A helical binder for an ArsR family regulator

A phenylalanine sits on one of the target's helices, and in the starting model an alanine, a methionine and an arginine from the binder all gather around its ring. The target is an ArsR family DNA-binding transcriptional regulator from Bacteroidota. Every structure and verdict here is computed from a modelled interface, and none is measured.

The target's sequence is MENSKHNLEESINLKFFLTLFEPVRFELVKHLADGKERSIKEIAENFPQDRSVISRHLEQLQTQGIVVKEKRSRHTFYTLDCELITQHVEKTAKSLRDLMNIHTTD

The 90-residue minibinder starts as DDDDDDDDDDFDDDDDEFEELLEEAEEIMDSSSNIETKLAVITELLKMLKRMKRRRKKRGNKRKFFKLLFVLAMLLRKLFKQLLDYLEEQ

A model of the two together, with the target as the first chain:
Amino acid sequence: MENSKHNLEESINLKFFLTLFEPVRFELVKHLADGKERSIKEIAENFPQDRSVISRHLEQLQTQGIVVKEKRSRHTFYTLDCELITQHVEKTAKSLRDLMNIHTTD
Amino acid sequence: DDDDDDDDDDFDDDDDEFEELLEEAEEIMDSSSNIETKLAVITELLKMLKRMKRRRKKRGNKRKFFKLLFVLAMLLRKLFKQLLDYLEEQ
């Protein structure tokens, strides 16, 4: 039973989903969901939190690969990595199906 | 000559039906339905997501794609919480 819980946690990237669904971080992700890159200044202008708080959340998102950070000159820009988010969603759904053994053969 | 009557398609009928589908999926996920039914809902949404990803143009369809993606991620989190709750009751 210990191995089953450990395997479930390894099969499902829980840290990715916990990072994504923190309320402030999820609003940031929805703000970036048009696919346009934005500087930290542009992002912060649309949120009530301090710029330092937003920067910290963006760093946590970037660590999980949810956003991509790109430095150009003296400015830092963020965009969503929609491909990586999709891969996590697809992998998690496959892992849940496999673990629940709902599809025995197909 | 009423072929410019694109109001049905441009009238966002597609958007309303899309939103209703997502709301129905969430209702099923919050219901007492069994896990197999909830996984079937996830599976159908994943098929839709893959189709939208391949045929997505870089305009308004980007927002629909991301909305479906985030709803799907939220439904997966709900299902995962339900599984954890089951294990905790053991």
């Amino acid at each position: 039973m210990e191995n089953s819980k450990h395997n479930l946690e390894e099969s499902i990237n829980l840290k990715f989903f916990l990072t994504l669904f923190e309320p402030v971080r999820f609003e940031l992700v929805k703000h970036l969901a048009d696919g346009k890159e934005r500087s930290i200044k542009e992002i912060a202008e649309n949120f009530p939190q301090d710029r330092s708080v937003i920067s910290r959340h963006l760093e946590q998102l970037q660590t999980q690969g949810i956003v991509v950070k790109e430095k150009r000159s003296r400015h830092t820009f963020y965009t969503l990595d929609c491909e990586l988010i999709t891969q996590h969603v697809e992998k998690t759904a496959k892992s849940l199906r496999d673990l629940m053994n709902i599809h025995t053969t197909d | 000559d009423d072929d410019d009557d694109d109001d049905d398609d441009d009238f966002d009928d597609d958007d309303d039906e899309f939103e209703e589908l997502l709301e129905e999926a969430e209702e099923i996920m919050d219901s007492s339905s069994n896990i197999e039914t909830k996984l079937a809902v996830i599976t159908e949404l994943l098929k839709m997501l893959k189709r939208m990803k391949r045929r997505r143009k870089k305009r308004g369809n980007k927002r629909k794609f991301f909305k479906l993606l985030f709803v799907l991620a939220m439904l997966l989190r709900k299902l995962f919480k339900q599984l954890l709750d089951y294990l905790e009751e053991q």

That ring is the target's Phe21, part of a largely hydrophobic surface. The binder lays its fourth helix along this surface, with support from its third. Each candidate edits the binder and is compared with the working design, the best so far.

We begin with asparagine in place of Lys50, valine in place of Met74 and methionine in place of Leu76. On the target, Lys50 grazes Glu90, Met74 rests on Phe21, and Leu76 meets Val89, Thr92 and Ala93. The candidate scores far below the working design. It has no reliable pose, so we cannot tell which edit matters.

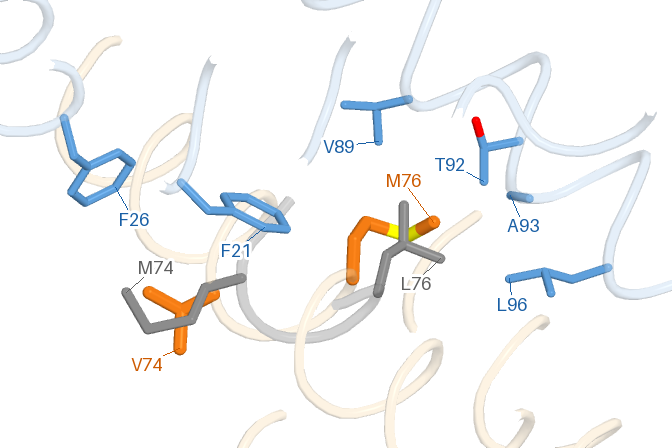
Methionine in place of Leu76 and valine in place of Met74 near the target's Phe21, Val89 and Ala93, with old side chains gray, new ones orange and target residues blue. Here and below, any dashes link polar atoms that lie close in one sampled model; a bond that most other predictions lack is treated as absent in the text.

Now take glutamate in place of both Leu69 and Phe70. The leucine lies against the target's Ile85, Thr86 and Val89, the phenylalanine against its Phe26, Val29 and Ala33. The modelled interface deteriorates sharply, leaving no dependable arrangement. Burying charges on such a greasy surface probably costs too much.

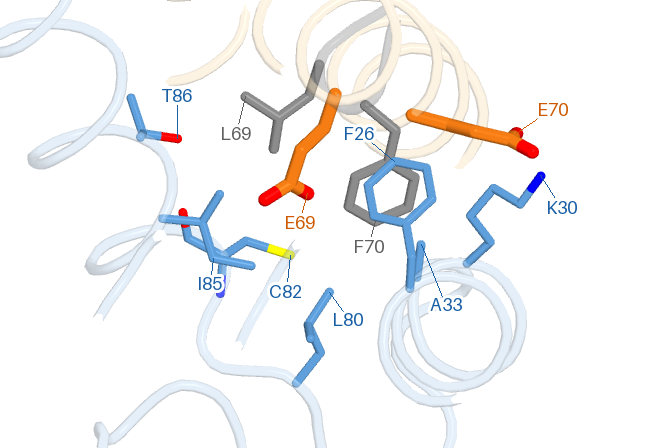
Glutamate in place of Leu69 and Phe70, near the target's Phe26, Ala33 and Ile85.

The next candidate has histidine in place of Phe65, which touches the target's Cys82, and aspartate in place of Met74, beside the target's Phe21. The pair is expected to reduce affinity greatly. Docking becomes uncertain, perhaps because both edits make nonpolar contacts polar.

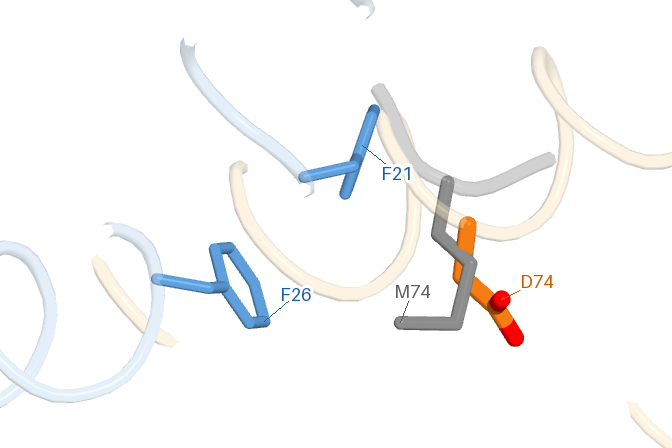
Aspartate in place of Met74, overlaid on the earlier pose by the target's Phe21 and Phe26.

Consider leucine in place of Phe66 and isoleucine in place of Leu69. Phe66 covers the target's Ala33, Leu80 and Cys82, and Leu69 its Ile85, Thr86 and Val89. This scores far lower, without a trustworthy pose. Both replacements are hydrophobic, so size and shape may count here too.

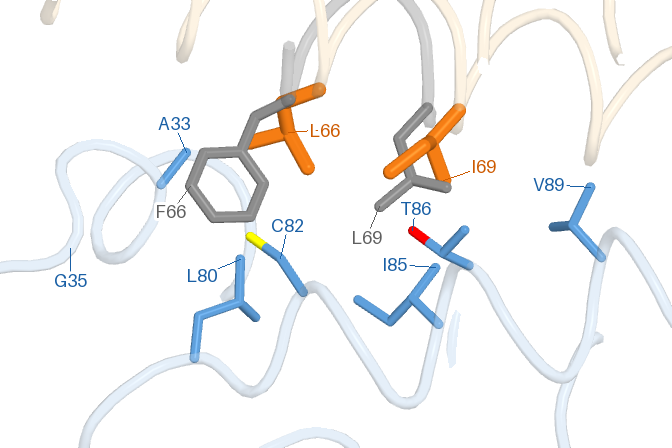
Leucine in place of Phe66 and isoleucine in place of Leu69, near the target's Leu80, Cys82 and Ile85.

Next comes tryptophan in place of Met74, at the target's Phe21, with methionine in place of Leu76, at its Val89, Thr92 and Ala93. The modelled interface deteriorates, and placement is again unsure. Both candidates with Met76 lose ground, but both also alter position 74, so the cause stays open.

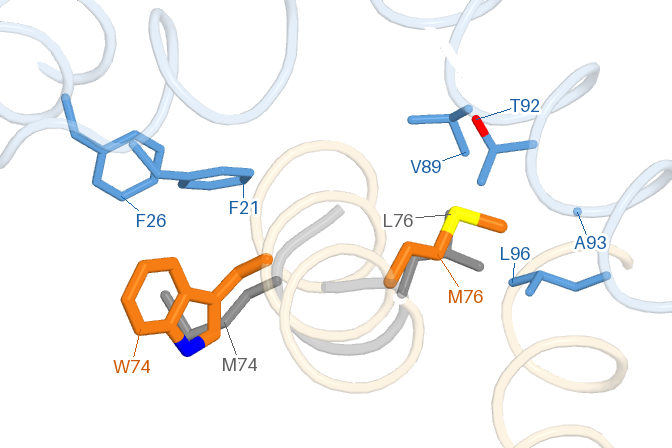
Methionine in place of Leu76 and tryptophan in place of Met74, near the target's Phe21, Val89 and Thr92.

Here we have serine in place of Glu36, which has no lasting target contact, and aspartate in place of Leu69, on the target's Ile85, Thr86 and Val89. A large reduction in affinity is expected. No convincing pose emerges, and a buried acid at 69 is again the likely culprit.

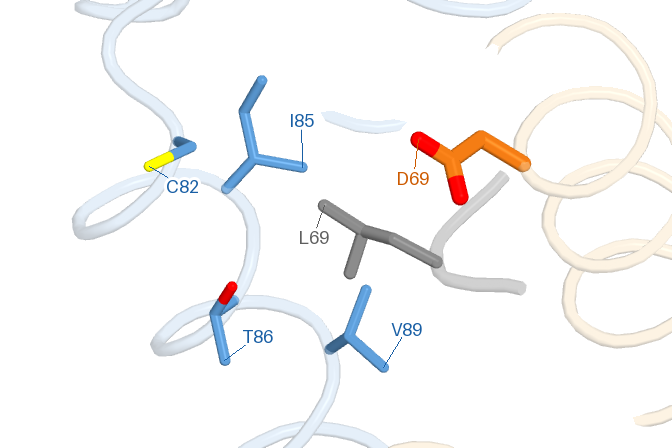
Aspartate in place of Leu69, overlaid on the earlier pose near the target's Ile85, Thr86 and Val89.

Another candidate combines valine in place of Leu72, tryptophan in place of Ala73 and aspartate in place of Leu83. The originals touch the target at Val89, at Phe17 and Phe21, and at Leu96, respectively. It scores well below the working design, with its position unresolved. Tryptophan may overfill the alanine's space, and aspartate is a poor partner for leucine.

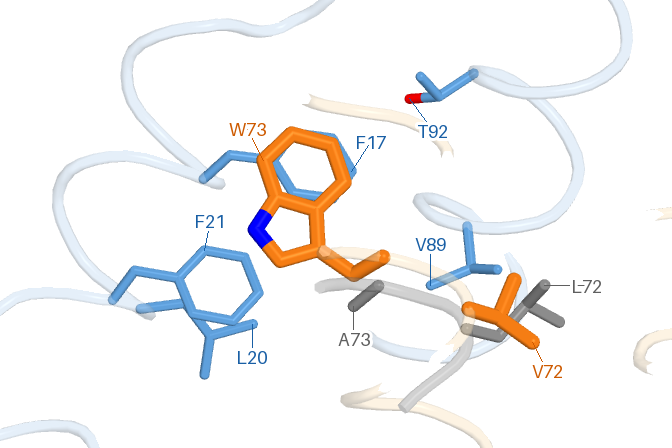
Tryptophan in place of Ala73 and valine in place of Leu72, overlaid on the earlier pose near the target's Phe17, Phe21 and Val89.

What about leucine in place of both Glu36 and Phe70? The glutamate has no regular partner, while the ring meets the target's Phe26, Val29 and Ala33. These edits are expected to reduce affinity. The pose is too uncertain to supply an explanation.

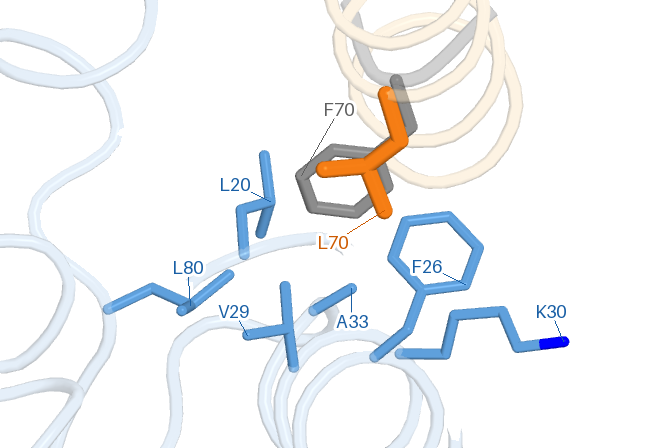
Leucine in place of Phe70, near the target's Phe26, Val29 and Ala33.

We turn to glutamine in place of Lys53, valine in place of Arg77 and asparagine in place of Leu79. Lys53 forms a salt bridge with the target's Glu83, Arg77 leans on its Phe21, and Leu79 on its Leu96. The modelled interface deteriorates badly. There is no settled pose, though a short side chain at 77 or a polar one at 79 could leave hydrophobic surface poorly covered.

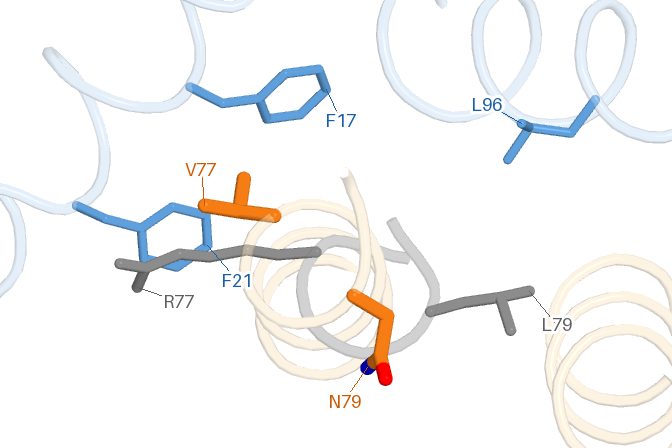
Valine in place of Arg77 and asparagine in place of Leu79, near the target's Phe21 and Leu96.

Now try phenylalanine in place of Arg77, on the target's Phe21, and isoleucine in place of Leu84, which makes no sustained contact. This scores far above the working design and replaces it. Phe77 nestles among the target's Leu14, Phe17, Leu18 and Phe21, and Ile84 reaches its Lys5 and Leu8. The binder's Arg63 also bridges to the target's Asp34, although near the like-charged Arg38. An aromatic ring plausibly suits that hydrophobic cluster better than a charge, but the edits share the credit.

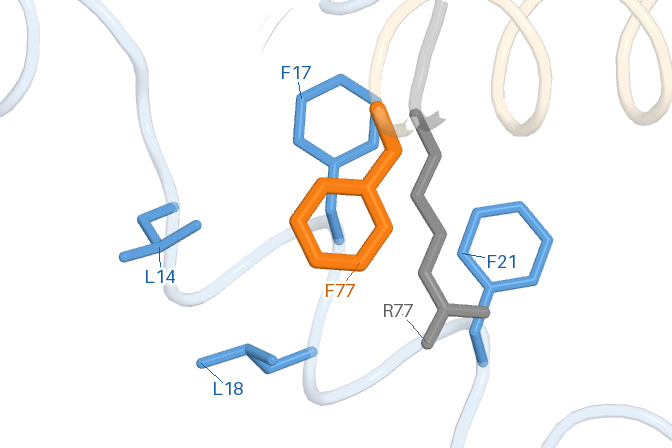
Phenylalanine in place of Arg77, among the target's Leu14, Phe17, Leu18 and Phe21.

With both carried forward, we add methionine in place of Leu39, isoleucine in place of Arg56 and aspartate in place of Arg63. Leu39 contacts the target's Leu96, Arg97 and Met100, Arg56 brushes its Cys82, and Arg63 engages its Asp34 and Lys30 backbone. Expected affinity is about unchanged, so the working design stays. Met39 loses Leu96, Ile56 has no steady partner, and Asp63 gives up the salt bridge and hydrogen bond. Relieving repulsion from the target's Arg38 may offset the losses.

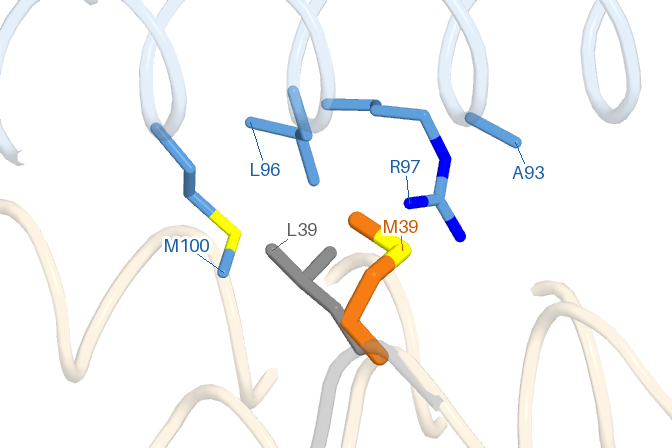
Methionine in place of Leu39, near the target's Leu96, Arg97 and Met100.

Staying in the third helix, take glutamate in place of Ile35, against the target's Met100, and alanine in place of Leu46, which skims its Val89, Glu90 and Ala93. The result scores below the working design. Glu35 still touches Met100, but Ala46 falls out of contact and the binder's Arg63 loses its bridge. Thinner hydrophobic cover is a possible reason.

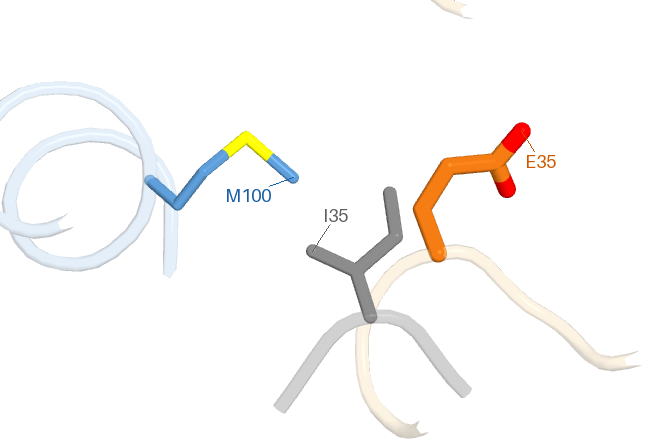
Glutamate in place of Ile35, beside the target's Met100.

This candidate brings glutamate in place of Thr43, tyrosine in place of Phe66 and alanine in place of Glu88. Thr43 just reaches the target's Arg97, Phe66 covers its Ala33, Leu80 and Cys82, and Glu88 pairs with its Lys5. The modelled interface improves, and all these edits enter the working design. Glu43 and the binder's existing Glu36 now form salt bridges with Arg97. Tyr66 keeps the same partners, while Ala88 loses the bridge. Matching Arg97's charge seems the likeliest benefit, though it is not isolated.

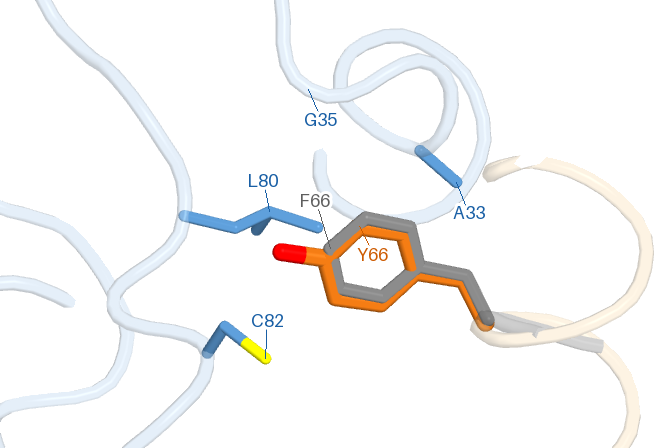
Tyrosine in place of Phe66, near the target's Ala33, Leu80 and Cys82.

Next is asparagine in place of Lys53, the partner of the target's Glu83, and arginine in place of Asn61, a loop residue without stable target contact. The candidate scores about level and is set aside. Asn53 hardly reaches Glu83, and Arg61 finds no partner. The binder's Arg56 takes over the bridge, which may compensate.

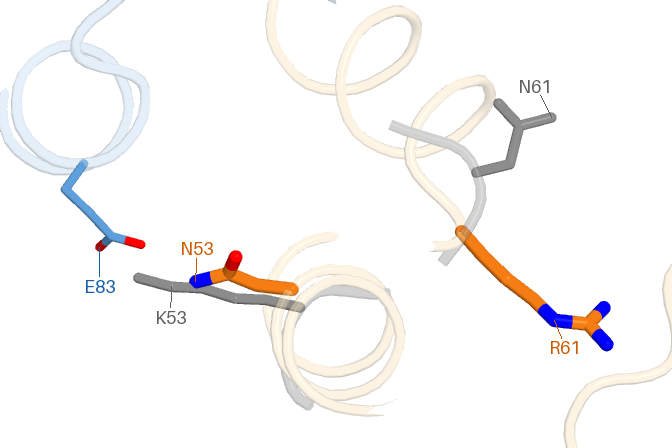
Asparagine in place of Lys53 and arginine in place of Asn61, with the target's Glu83.

Asparagine in place of Lys53, at the target's Glu83, returns alongside proline in place of Met74, at its Phe21. The modelled interface holds roughly steady, and neither edit is kept. Asn53 hydrogen-bonds to Glu83, and the binder's Arg56 and Lys57 bridge to it. Pro74 touches the target's Phe21 and Phe26. Proline usually strains a helix, and the added contacts may balance that cost.

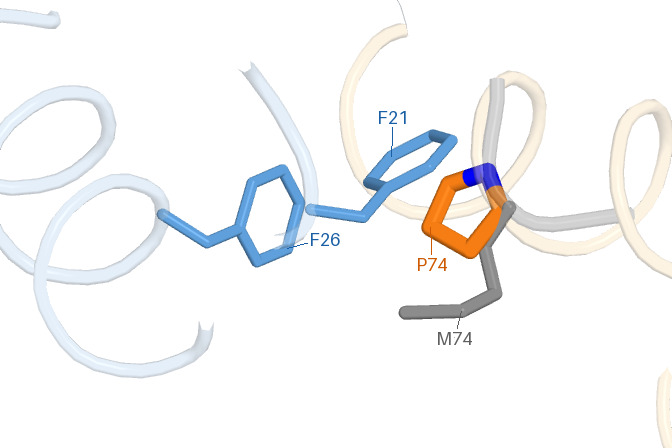
Proline in place of Met74, beside the target's Phe21 and Phe26.

Now pair asparagine in place of Lys53, again at the target's Glu83, with leucine in place of Phe70, which here spans its Leu20, Phe26, Val29, Leu80 and Ile85. Little change in affinity is expected, and the working design stands. Asn53 loses contact, Leu70 retains only Phe26 and Val29, and the binder's Tyr66 spreads to the target's Asp34 and Gly35. The earlier setback with Leu70 may therefore reflect its companion edit or the weaker starting design.

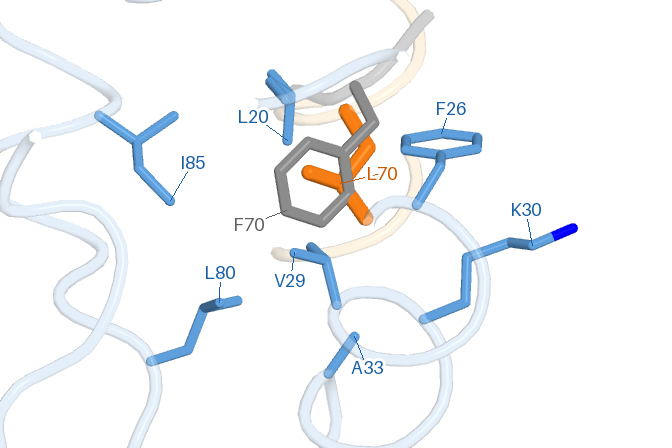
Leucine in place of Phe70, near the target's Leu20, Phe26, Val29 and Ile85.

Consider histidine in place of Phe77, now against the target's Phe17 and Leu18, and phenylalanine in place of Leu79, on its Leu96. This scores far below the working design. His77 touches Phe17 and Phe21 but loses Leu18, while Phe79 keeps Leu96. A smaller, more polar ring probably serves the cluster poorly, although added bulk at 79 could also hurt.

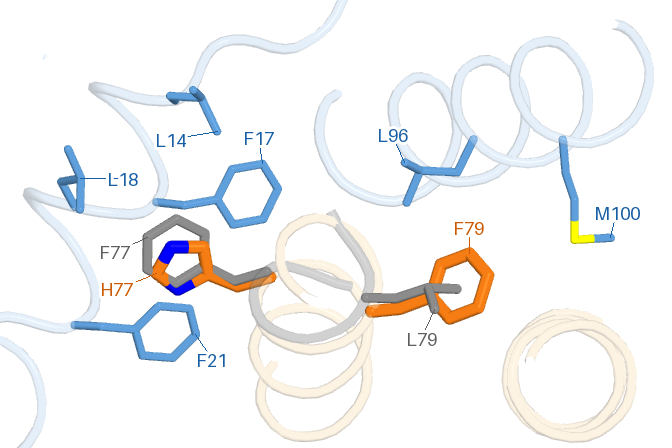
Histidine in place of Phe77 and phenylalanine in place of Leu79, near the target's Phe17, Leu18 and Leu96.

Take histidine in place of Phe70, in the target's patch around Phe26 and Val29, and methionine in place of Ala73, facing its Phe17 and Phe21. The modelled interface deteriorates greatly. The binder shifts, leaving His70 on the target's Lys30 while Met73 takes over Phe26, Val29 and Ile85. Extra bulk at 73 and polarity at 70 may together push the helix out of register.

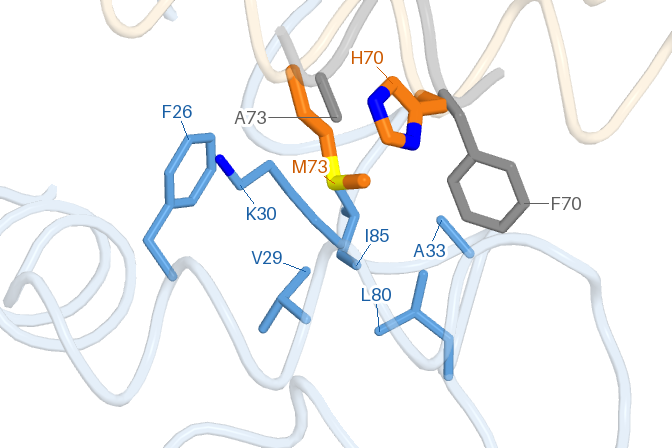
Histidine in place of Phe70 and methionine in place of Ala73, with the old binder overlaid on the new pose near the target's Phe26, Val29 and Lys30.

Then comes tyrosine in place of Phe65, on the target's Cys82, with phenylalanine in place of Tyr66, on its Ala33, Leu80 and Cys82. The two designs score about alike, so the working design remains. Both rings keep their partners, and Tyr65 adds a hydrogen bond to the target's Thr86. The rings seem to matter more than their hydroxyls.

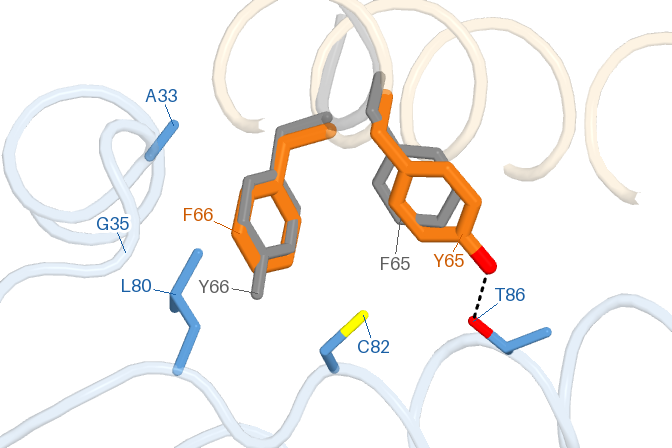
Phenylalanine in place of Tyr66 and tyrosine in place of Phe65, near the target's Leu80, Cys82 and Thr86.

The best design overall carries Glu43, Tyr66, Phe77, Ile84 and Ala88. It scores far above the start, with a confidently predicted interface.

Its sequence is DDDDDDDDDDFDDDDDEFEELLEEAEEIMDSSSNIETKLAVIEELLKMLKRMKRRRKKRGNKRKFYKLLFVLAMLLFKLFKQLIDYLAEQ

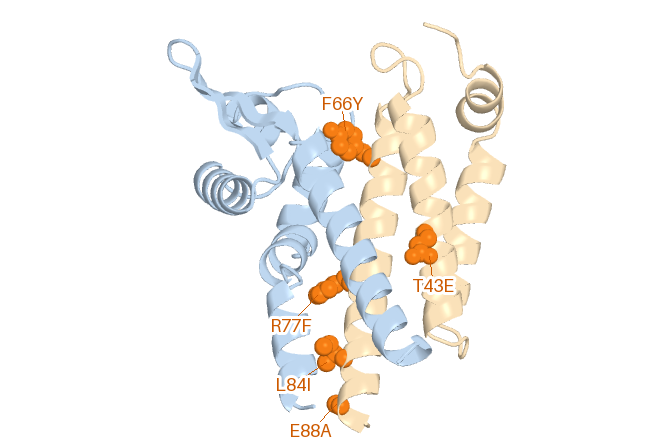
The final complex, with the target pale blue, the binder pale orange and side chains that differ from the start as orange spheres.

So what does this target want? Bearing in mind that edits came in groups, the predictions favor a continuous hydrophobic face on the binder's fourth helix. That means phenylalanine or tyrosine at 65 and 66, leucine at 69 and 76, phenylalanine or possibly leucine at 70, and a small alanine at 73. Phe77 paired with Ile84 accompanies the largest gain, flanking Phe80 on the target's first helical stretches. Nonpolar residues at binder positions 35, 39, 79 and 83 cover the target's Leu96, Leu99 and Met100.

Around that core, the predictions favor glutamates at binder positions 36 and 43, facing the target's Arg97, while Lys53 and Arg63 appear replaceable. They argue against acids in the hydrophobic face, histidine at 70 or 77, and bulk at 73.